# Minibinder design review: Mammaliicoccus uroporphyrinogen-III C-methyltransferase

The binder covers a largely helical surface of uroporphyrinogen-III C-methyltransferase from Mammaliicoccus, where charged and small polar side chains mix with a few hydrophobic ones and loops form the edges.

Target sequence: MPVMNKVYLVGVGPGDPRLITRRAEQLIKTADVILYDRLVNPFIIQLSHPNADLINVGKTPYHKQIKQDEINKLIVQYGKTNKVIVRLKGGDPAIFGRVDEEIEVLENHDISYEIVPGITTASAAASYQSHGLTRRGTANQITFVTGHFQKDKEEPLKIQSLLDGGTIAVYMGLKRLPHLISEIKSQTDQTYEIAVISNVSLASQQTYKGNILTIESMIREIDKQSPALILIGEIVNSDRASWFEKLPRFGEKILVKGHYQEALEKAWSLYDQGIWSFISTEYEEQSNSRLQFEQSIIEHTIFDEVVEV

Starting minibinder, 69 residues: GEEELRALQRALAELERIMAALFAIQEDLYKAGLNRSPAFKGTLKAYKEVLKIYEDVEDMAADVKYRMQ

Predicted structure:
């Protein structure tokens, strides 16, 4: 059972709520306070108790963007309370999640913690494209890298693992893709296969497959604000259609209205069909932050259908 | 204010054009087999520096928008 005065740093995977761990689900359901950012599927947050206090650490209700230092302060502030505190992180906290910084501040303030792993985006990107990250005879290693510029480092992306036949998974914003392409071009004349997968494991997943010569033009006109993963290597070259993108109702967005338990059961079943679903729950009581959270998501989402249960 | 935001938005548009031009130069140099050349390396470095400026201006514009609300 979750305990008070302990902060839980919980990975929730890349989007598909079916990919959360049993531990993550237990913690979400019992949390008094949930700290989340824009990378977390809003439906996962709805698994929480209606009275849980929902804090958007990526963007506050007062239109101030929170830097990591401010997130760390909030984690400590709530960690000193007699409450169950859950900090949700997209993907896996251990992989480009800045979890070491959060741990350090918790330890400096004598606050207990637990880290719950999650499905990292690269793993789901391959699986939801019907292939692995490795394959015998083709790719025998996987390298995870960030495409984020480091102020103190001027070194280009190291491509040795590609030269050795491996796979590189790049966690970065799409605005940096042209630079990444040119970095690779500056180091080799080989043409590597590249996939860009946005909104991995969500109904809005979009996949662009090409190579170092073609991929930039293919993504030039798409929304560069969506989270994406870049896979580089021979593993990308596959004839298989995505099992996920072939689901019967893949791509649909559905709002489910009703009493929480019945709406939740319906919403879960819709994810089996490739649908992104969200719940509109009207209860006797719920926290003000939950009411605002639900209203904000509904206002900013175009649903294909509204279902009442 | 409003004039400040417009200036930052104009800067973003110009920086995007500069990055597109640098990328086009890199594409031409690549097709010519000059991707290991000082010219390619120089334009790659320039692209990176312009992108850093772009991201800084983007942050400034977001901050101005927030203060205006």
């Amino acid at each position: 059972m979750p305990v008070m005065n302990k902060v839980y740093l919980v990975g929730v995977g890349p989007g598909d709520p079916r990919l959360i761990t049993r531990r993550a689900e237990q913690l979400i359901k019992t949390a008094d306070v949930i700290l989340y950012d824009r990378l977390v599927n809003p439906f996962i947050i709805q698994l929480s108790h209606p009275n849980a206090d929902l804090i958007n650490v990526g963007k506050t209700p007062y239109h101030k963007q929170i830097k990591q230092d401010e997130i760390n302060k909030l984690i400590v502030q709530y960690g000193k309370t007699n409450k169950v505190i859950v900090r949700l992180k997209g993907g896996d906290p251990a992989i480009f999640g800045r979890v070491d910084e959060e741990i350090e501040v918790l330890e400096n303030h004598d606050i207990s913690y637990e880290i719950v792993p999650g499905i990292t985006t690269a793993s789901a990107a391959a699986s939801y494209q019907s292939h692995g990250l490795t394959r015998r005879g083709t790719a025998n290693q996987i390298t995870f890298v960030t495409g984020h510029f480091q102020k103190d480092k001027e070194e280009p992306l190291k491509i040795q693992s590609l030269l050795d036949g491996g796979t590189i998974a790049v966690y970065m914003g799409l605005k940096r893709l042209p630079h990444l392409i040119s970095e690779i071009k500056s180091q080799t004349d080989q043409t590597y296969e590249i996939a860009v997968i946005s909104n991995v494991s969500l109904a809005s997943q979009q996949t662009y497959k090409g190579n170092i010569l073609t991929i930039e033009s293919m993504i030039r006109e798409i929304d560069k604000q969506s989270p994406a993963l870049i896979l580089i290597g021979e593993i990308v070259n596959s004839d298989r259609a995505s099992w996920f993108e072939k689901l019967p109702r893949f791509g649909e967005k559905i709002l489910v209205k009703g009493h929480y338990q019945e709406a939740l059961e319906k919403a879960w079943s819709l994810y089996d069909q490739g649908i992104w679903s969200f719940i509109s729950t009207e209860y006797e009581e719920q926290s003000n932050s939950r009411l605002q959270f639900e209203q904000s998501i509904i206002e900013h989402t175009i649903f294909d259908e509204v279902v009442e249960v | 204010g409003e004039e400040e935001l417009r200036a930052l938005q104009r800067a973003l548009a110009e920086l995007e054009r500069i990055m597109a031009a640098l990328f086009a130069i890199q594409e031409d140099l690549y097709k010519a087999g000059l991707n290991r050349s000082p010219a390619f390396k120089g334009t790659l470095k320039a692209y990176k520096e312009v992108l850093k400026i772009y991201e800084d201006v983007e942050d400034m514009a977001a901050d101005v928008k927030y203060r205006m609300q």

All structures and binding effects described here are computed estimates that only experiments could confirm.

At the start, the binder's first helix sets F23 against target P178 and E216, and Y30 against target K185 and L213. Its connecting loop forms hydrogen bonds through N35 and R36, while its second helix follows the target from S186 back to K175. Each candidate applies its swaps to the best design so far.

## L44P+E55Q

L44P+E55Q greatly weakens predicted binding to the target. In the starting design, binder L44 rests against target H179, S182 and E183, and binder E55 forms a salt bridge with target R176. The candidate cannot be placed reliably, so its contacts are unknown. Proline probably disrupts the second helix, though removing the charge at position 55 could also contribute.

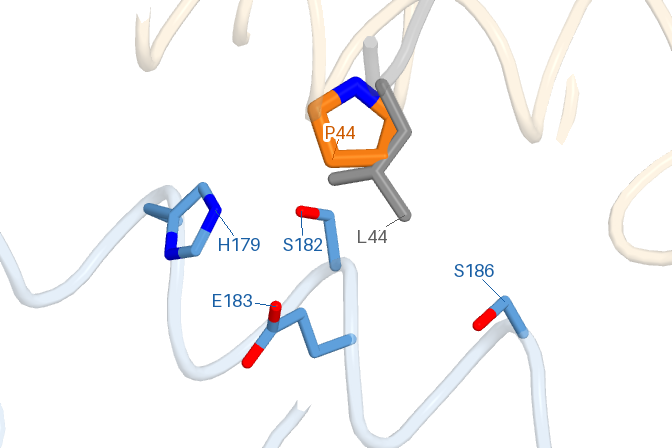
L44P beside target H179, S182 and E183, with the old side chain gray, the new one orange and target residues blue. Only one of the repeated predictions is pictured each time, with dashes for its possible hydrogen bonds; the description keeps to bonds found in a majority of the models.

## Q26L+F40Y

The Q26L+F40Y variant looks like a better binder than the starting design in the predictions. Binder Y40 keeps the ring's packing against target S182 and S186 and adds a hydrogen bond to the S182 backbone. Binder L26 gives up glutamine's hydrogen bond to S182 and only grazes it. Elsewhere, binder E27 gains a salt bridge with target K185, while binder F23 and A62 meet target I181 and Y62, respectively. The tyrosine hydroxyl is a plausible source of the gain, but neither swap is tested alone. Both carry forward.

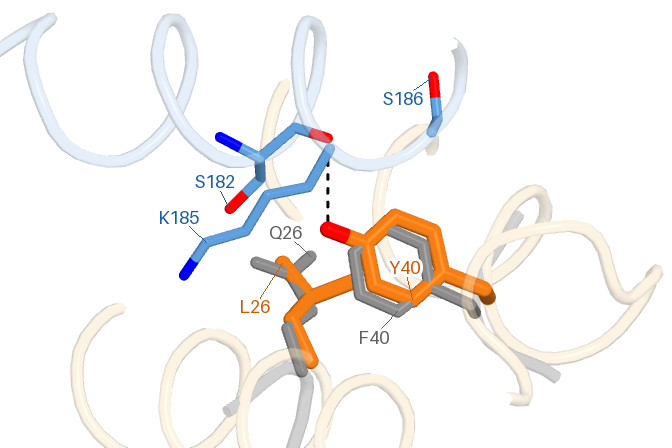
F40Y and Q26L with target S182, K185 and S186.

## L26A+D63E

In the modelling, L26A+D63E appears to compromise binding severely. Binder position 26 skims target S182 with either side chain, and position 63 loses its faint contact with target Y62 and H63. Binder F23 also parts from target I181. These small changes do not readily explain so large a drop.

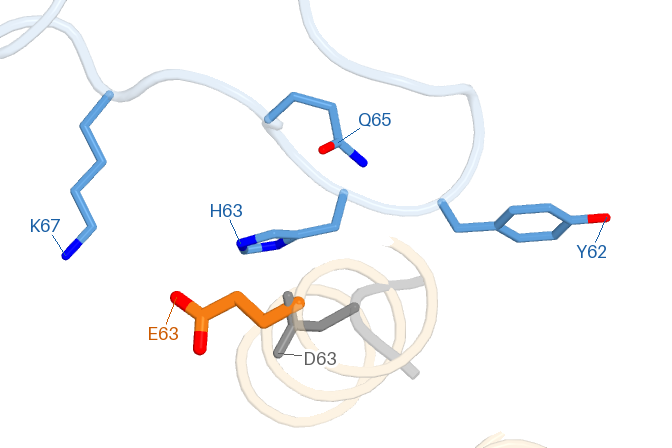
D63E near target Y62, H63, Q65 and K67.

## F23E+Y40F

This candidate carries F23E+Y40F, which appears to impair modelled binding greatly. Binder F23 lies against target P178, I181 and E216; glutamate keeps the P178 contact but brings a negative charge close to E216. Binder F40 still packs against the target but has no hydroxyl to offer the S182 backbone. The salt bridge from binder E27 to target K185 and a hydrogen bond from binder Y54 to target K175 also go. Repulsion and lost polar contacts may both count.

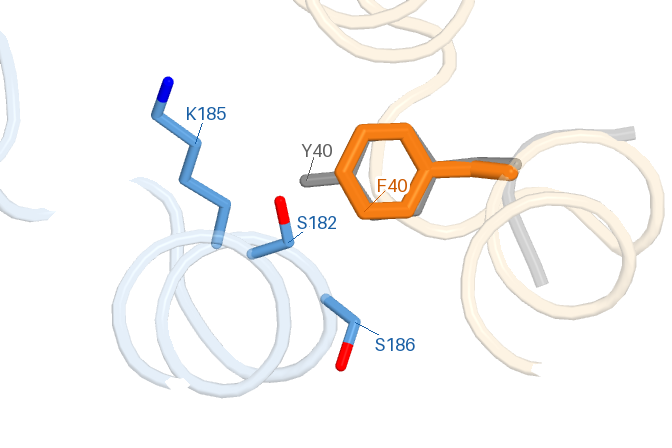
Y40F with target S182, K185 and S186.

## Y40K+D59F

The Y40K+D59F variant is predicted to be a far worse binder than the best design so far. It replaces the binder ring that sits on target S182 and S186, along with an aspartate that touches target K64. No trustworthy bound arrangement emerges. A flexible, positive lysine may be a poor substitute for tyrosine near target K185, but its effect cannot be separated from that of D59F.

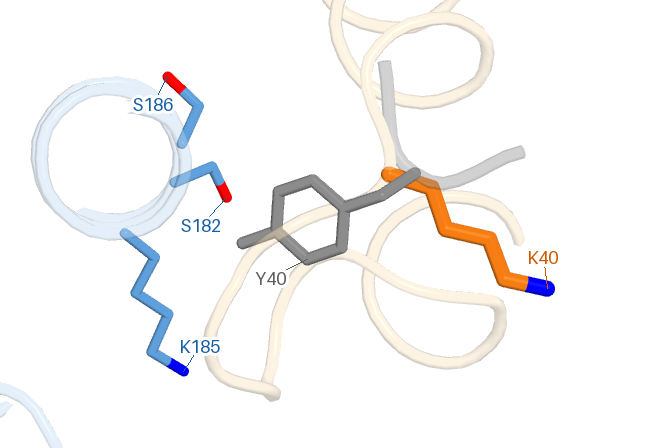
Y40K beside target S182, K185 and S186.

## K48G+I53T+A62E

With K48G+I53T+A62E, predicted affinity for the target improves. Binder K48 leans on target F149 and H179, whereas glycine only brushes H179. Position 53 has no lasting target contact before or after, and E62 loses alanine's contact with target Y62. Binder L51 and K52 both leave target F149, and L51 gains H179.

Removing the long lysine may let the second helix settle differently against the target, but the contacts are mostly losses and do not clearly explain the gain. All three swaps carry forward, joining Q26L+F40Y in the best design so far.

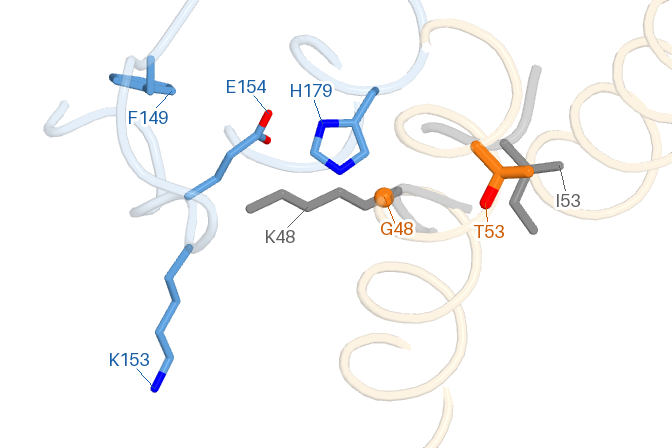
K48G and I53T with target F149, K153, E154 and H179.

## Y40A+D59N+D63E

Y40A+D59N+D63E sharply weakens computed binding. Alanine at binder position 40 loses both the packing on target S182 and S186 and the backbone hydrogen bond. Binder N59 and E63 settle against target Y62, but the hydrogen bond from D63 to target H63 disappears. The added packing on this target loop seems too little to offset the losses.

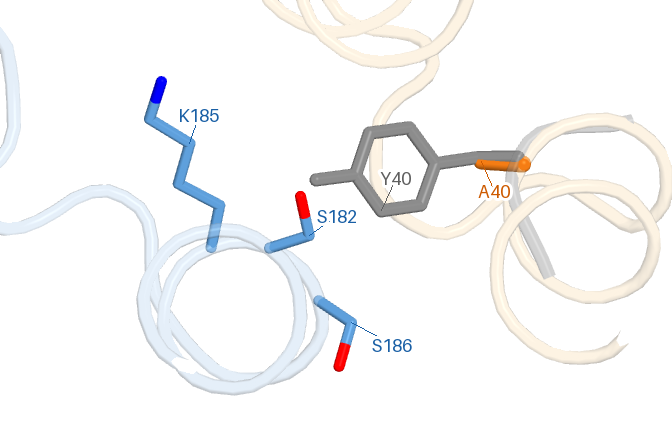
Y40A with target S182, K185 and S186.

## L51F+D59P+Y66I

The L51F+D59P+Y66I variant looks like a worse binder than the best design so far, as modelled. Binder L51 sits against target R176 and H179, while phenylalanine shifts to K175 and R176. Binder P59 meets target Y62, and I66 loses tyrosine's contact with target K59. Despite a new salt bridge from binder D56 to target K151, the altered packing or a proline within the helix may tip the balance.

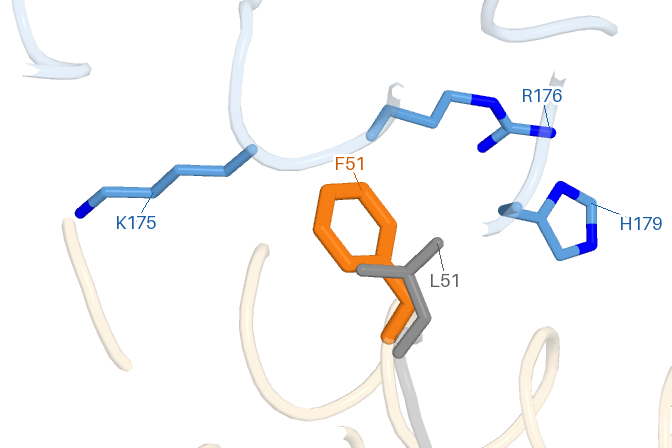
L51F among target K175, R176 and H179.

## L44M+E58R+Y66L

By prediction, L44M+E58R+Y66L compromises binding. Methionine at binder position 44 keeps target S182 and E183 but trades H179 for S186, and binder L51 also moves from H179, to target K175. Reversing the charge at position 58 removes the salt bridge with K175 and leaves arginine just grazing target Q225. Binder L66 loses target K59. Any of these changes could contribute.

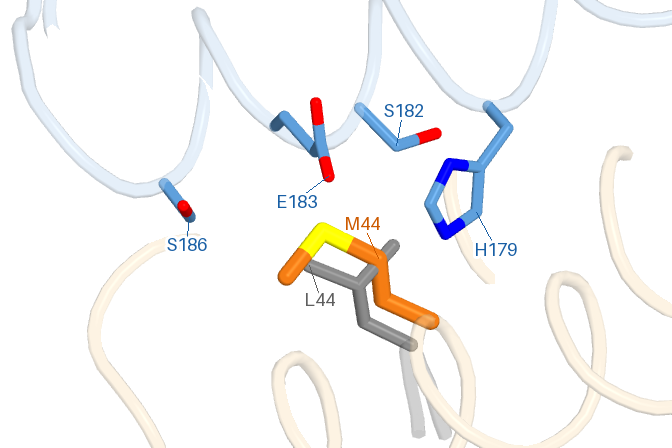
L44M with target H179, S182, E183 and S186.

## A13E+Y30F+Y54D

Modelled here is A13E+Y30F+Y54D, which appears to leave predicted binding about the same. Binder position 13 has no stable target contact in either form. F30 lies against target K185 and L213 as tyrosine does, suggesting that the ring matters more than its hydroxyl. Binder D54 replaces packing on target K175 with a salt bridge, and binder E58 adds packing on that lysine. The swaps could be individually neutral or could offset each other, and none carries forward.

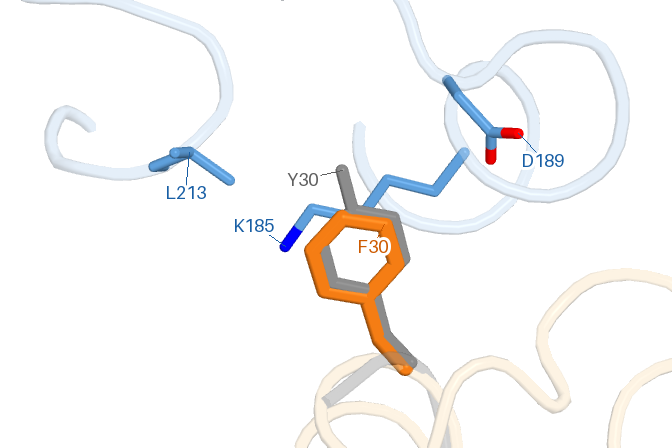
Y30F beside target K185, D189 and L213.

## Y30W+L51F+E55R

The Y30W+L51F+E55R variant is expected to bind far less well than the best design so far. Binder W30 retains target K185 and L213, while F51 again exchanges target H179 for K175. Binder R55 loses the salt bridge with target R176, and binder Y66 parts from target K59. Replacing an arginine's acidic partner with another arginine is a likely cost, although the larger rings may also fit poorly.

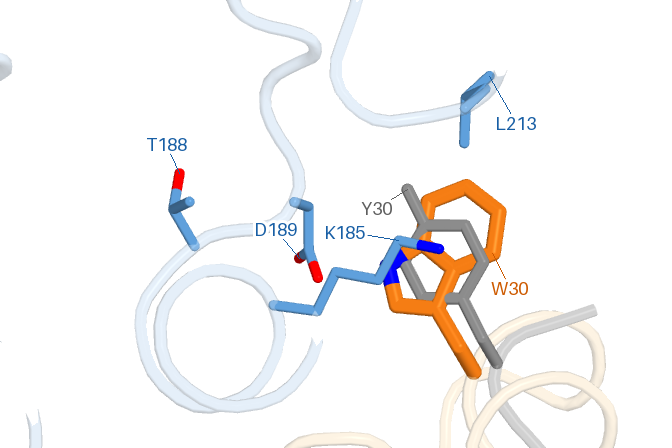
Y30W with target K185, T188, D189 and L213.

## F23N+R36N+E58Y

With F23N+R36N+E58Y, computed affinity worsens. Binder N23 only skims the target P178 and E216 surface that phenylalanine covers. In the binder's loop, N36 loses the hydrogen bonds to the backbone of target S186 and Q187, perhaps because it is too short. Binder Y58 rests on target Q225 in place of the salt bridge with K175.

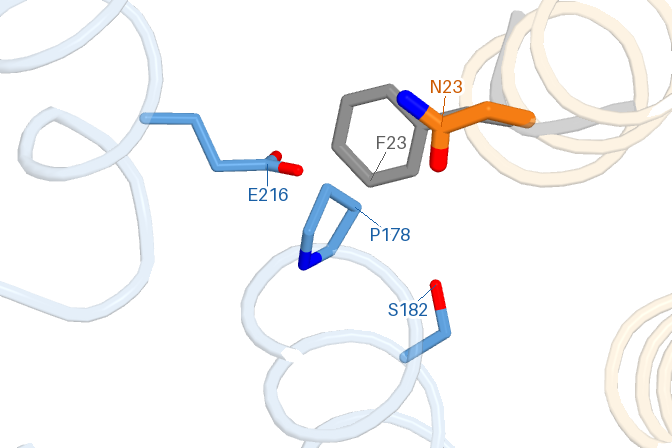
F23N near target P178, S182 and E216.

## L51R+K52Q+D59I

L51R+K52Q+D59I weakens predicted binding by a wide margin. Binder R51 stays against target R176 and hydrogen-bonds to the K175 backbone, but loses H179, while binder Y54 comes off K175. Position 52 moves its glancing contact from target D152 to R176, and I59 packs against target Y62. A positive charge beside two basic target residues may cost more than the new hydrogen bond returns.

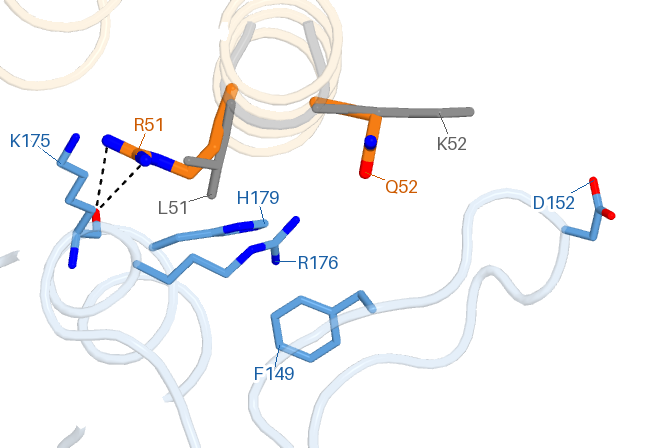
L51R and K52Q with target D152, K175, R176 and H179.

## F23D+D59I

The F23D+D59I variant looks like a worse binder than the best design so far in the calculations. Aspartate at binder position 23 gives up the ring's packing on target P178 and E216 and sits near the like charge of E216. Position 59 loses only faint contacts with target Y62 and H63, making F23D the likelier cause.

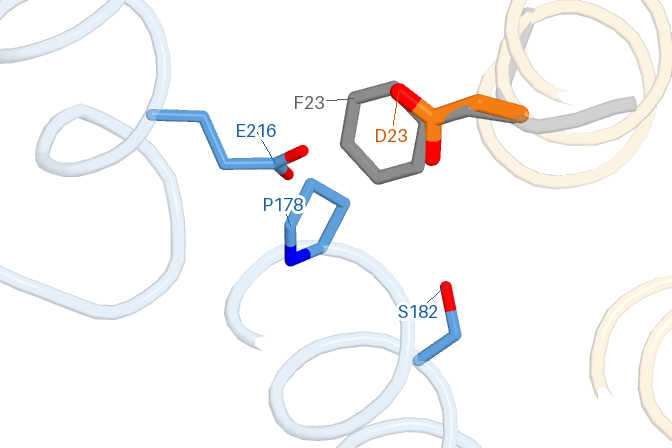
F23D beside target P178, S182 and E216.

## Y40L+Y54W

In the predictions, Y40L+Y54W appears to compromise binding heavily. Binder L40 keeps target S186 but loses both the packing and the hydrogen bond at S182. Binder W54 still rests on target K175, yet the salt bridge from binder E58 to that lysine disappears, as does the contact between binder Y66 and target K59. Hydrophobicity alone may be insufficient at position 40, and the bulky tryptophan may disturb its neighbours.

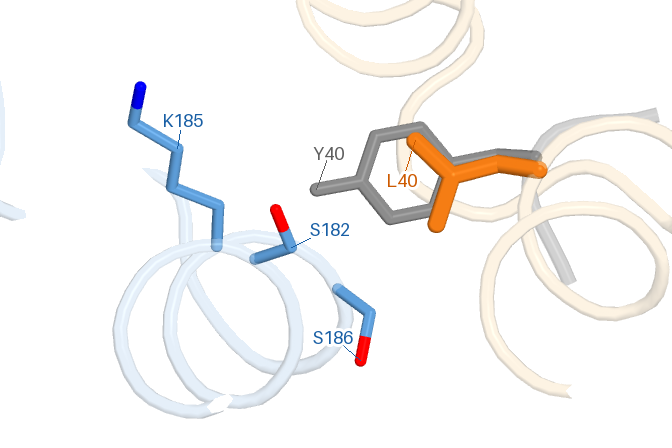
Y40L with target S182, K185 and S186.

## R36I+L44V+K52I

The swaps here are R36I+L44V+K52I, and they appear to impair modelled binding severely. Binder I36 touches target Q187 and T188 but lacks arginine's hydrogen bonds to the target backbone. Binder V44 keeps target S182 and E183, with a backbone hydrogen bond replacing its packing on H179. Binder I52 and D56 engage target K151.

Although binder Y40 and K41 gain some packing, Y40 loses its bond to target S182, E27 its salt bridge with target K185, and L51 its contact with target H179. This suggests a wider shift into a less favorable fit.

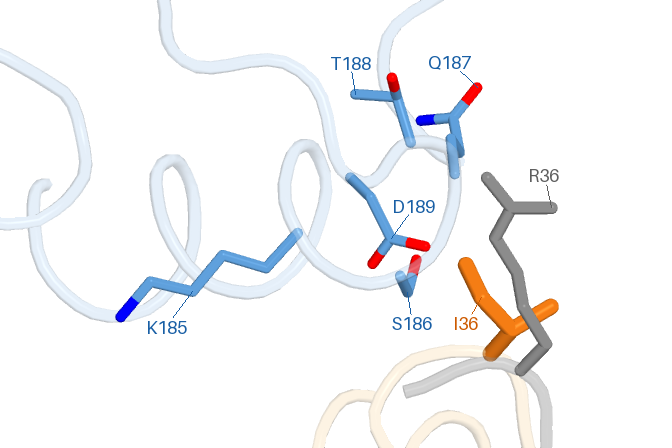
R36I near target S186, Q187 and T188.

## E27L+Y40R+Y47F

The E27L+Y40R+Y47F variant is computed to be a much worse binder than the best design so far. Beforehand, binder E27 pairs with target K185, Y40 bonds to target S182, and Y47 lies on target P178 and H179. The candidate's placement is too uncertain to give new contacts. Removing an acid and adding a positive charge near K185 seems more disruptive than the conservative Y47F, though this is untested.

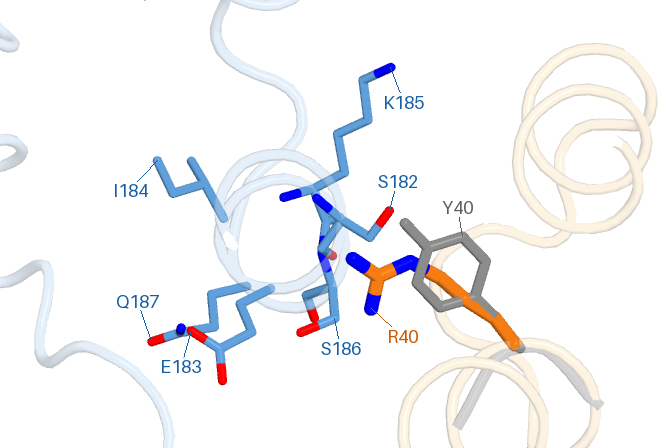
Y40R, laid onto the earlier design's pose, with target S182 through Q187.

## The overall best design

The best design carries Q26L+F40Y+K48G+I53T+A62E. It is predicted to bind far better than the starting design, and its interface is modelled with confidence.

Final sequence: GEEELRALQRALAELERIMAALFAILEDLYKAGLNRSPAYKGTLKAYGEVLKTYEDVEDMAEDVKYRMQ

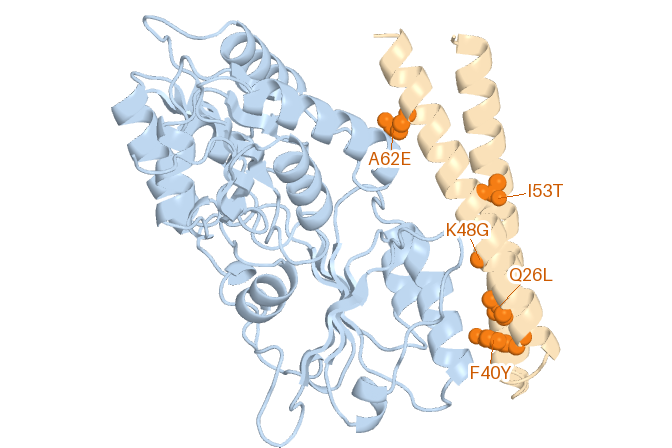
The whole final complex, with the target pale blue, the binder pale orange and side chains that differ from the start as orange spheres.

## What this target wants from a binder

The predictions favor aromatic and aliphatic packing along target K175 to S186, flanked by acids. Because every candidate combines swaps, preferences at single positions remain inferences.

The most consistent preference is for tyrosine at binder position 40, which covers target S182 and S186 and bonds to the backbone. Every candidate replacing it, whether with F, K, A, L or R, fares far worse. The models also favor binder F23 over polar or acidic residues near target P178 and E216, and leucines at 44 and 51, which join Y47 around target H179. Binder position 30 appears to accept tyrosine or phenylalanine. L26 and G48 belong to favored combinations despite making little contact.

Among polar contacts, the favored design pairs binder E27, E55 and E58 with target K185, R176 and K175, respectively, and position 54 can meet K175 with tyrosine or aspartate. Binder N35 and R36 bond to the target backbone at one end of the interface, while D63 and Y66 reach target H63 and K59 at the other.

The predictions argue against proline in the binder's second helix, negative charge at position 23, and positive charge at 40, 51, 55 or 58. They also tend to disfavor gaining peripheral contacts, such as those with target Y62 or K151, at the expense of the central packing and hydrogen bonds.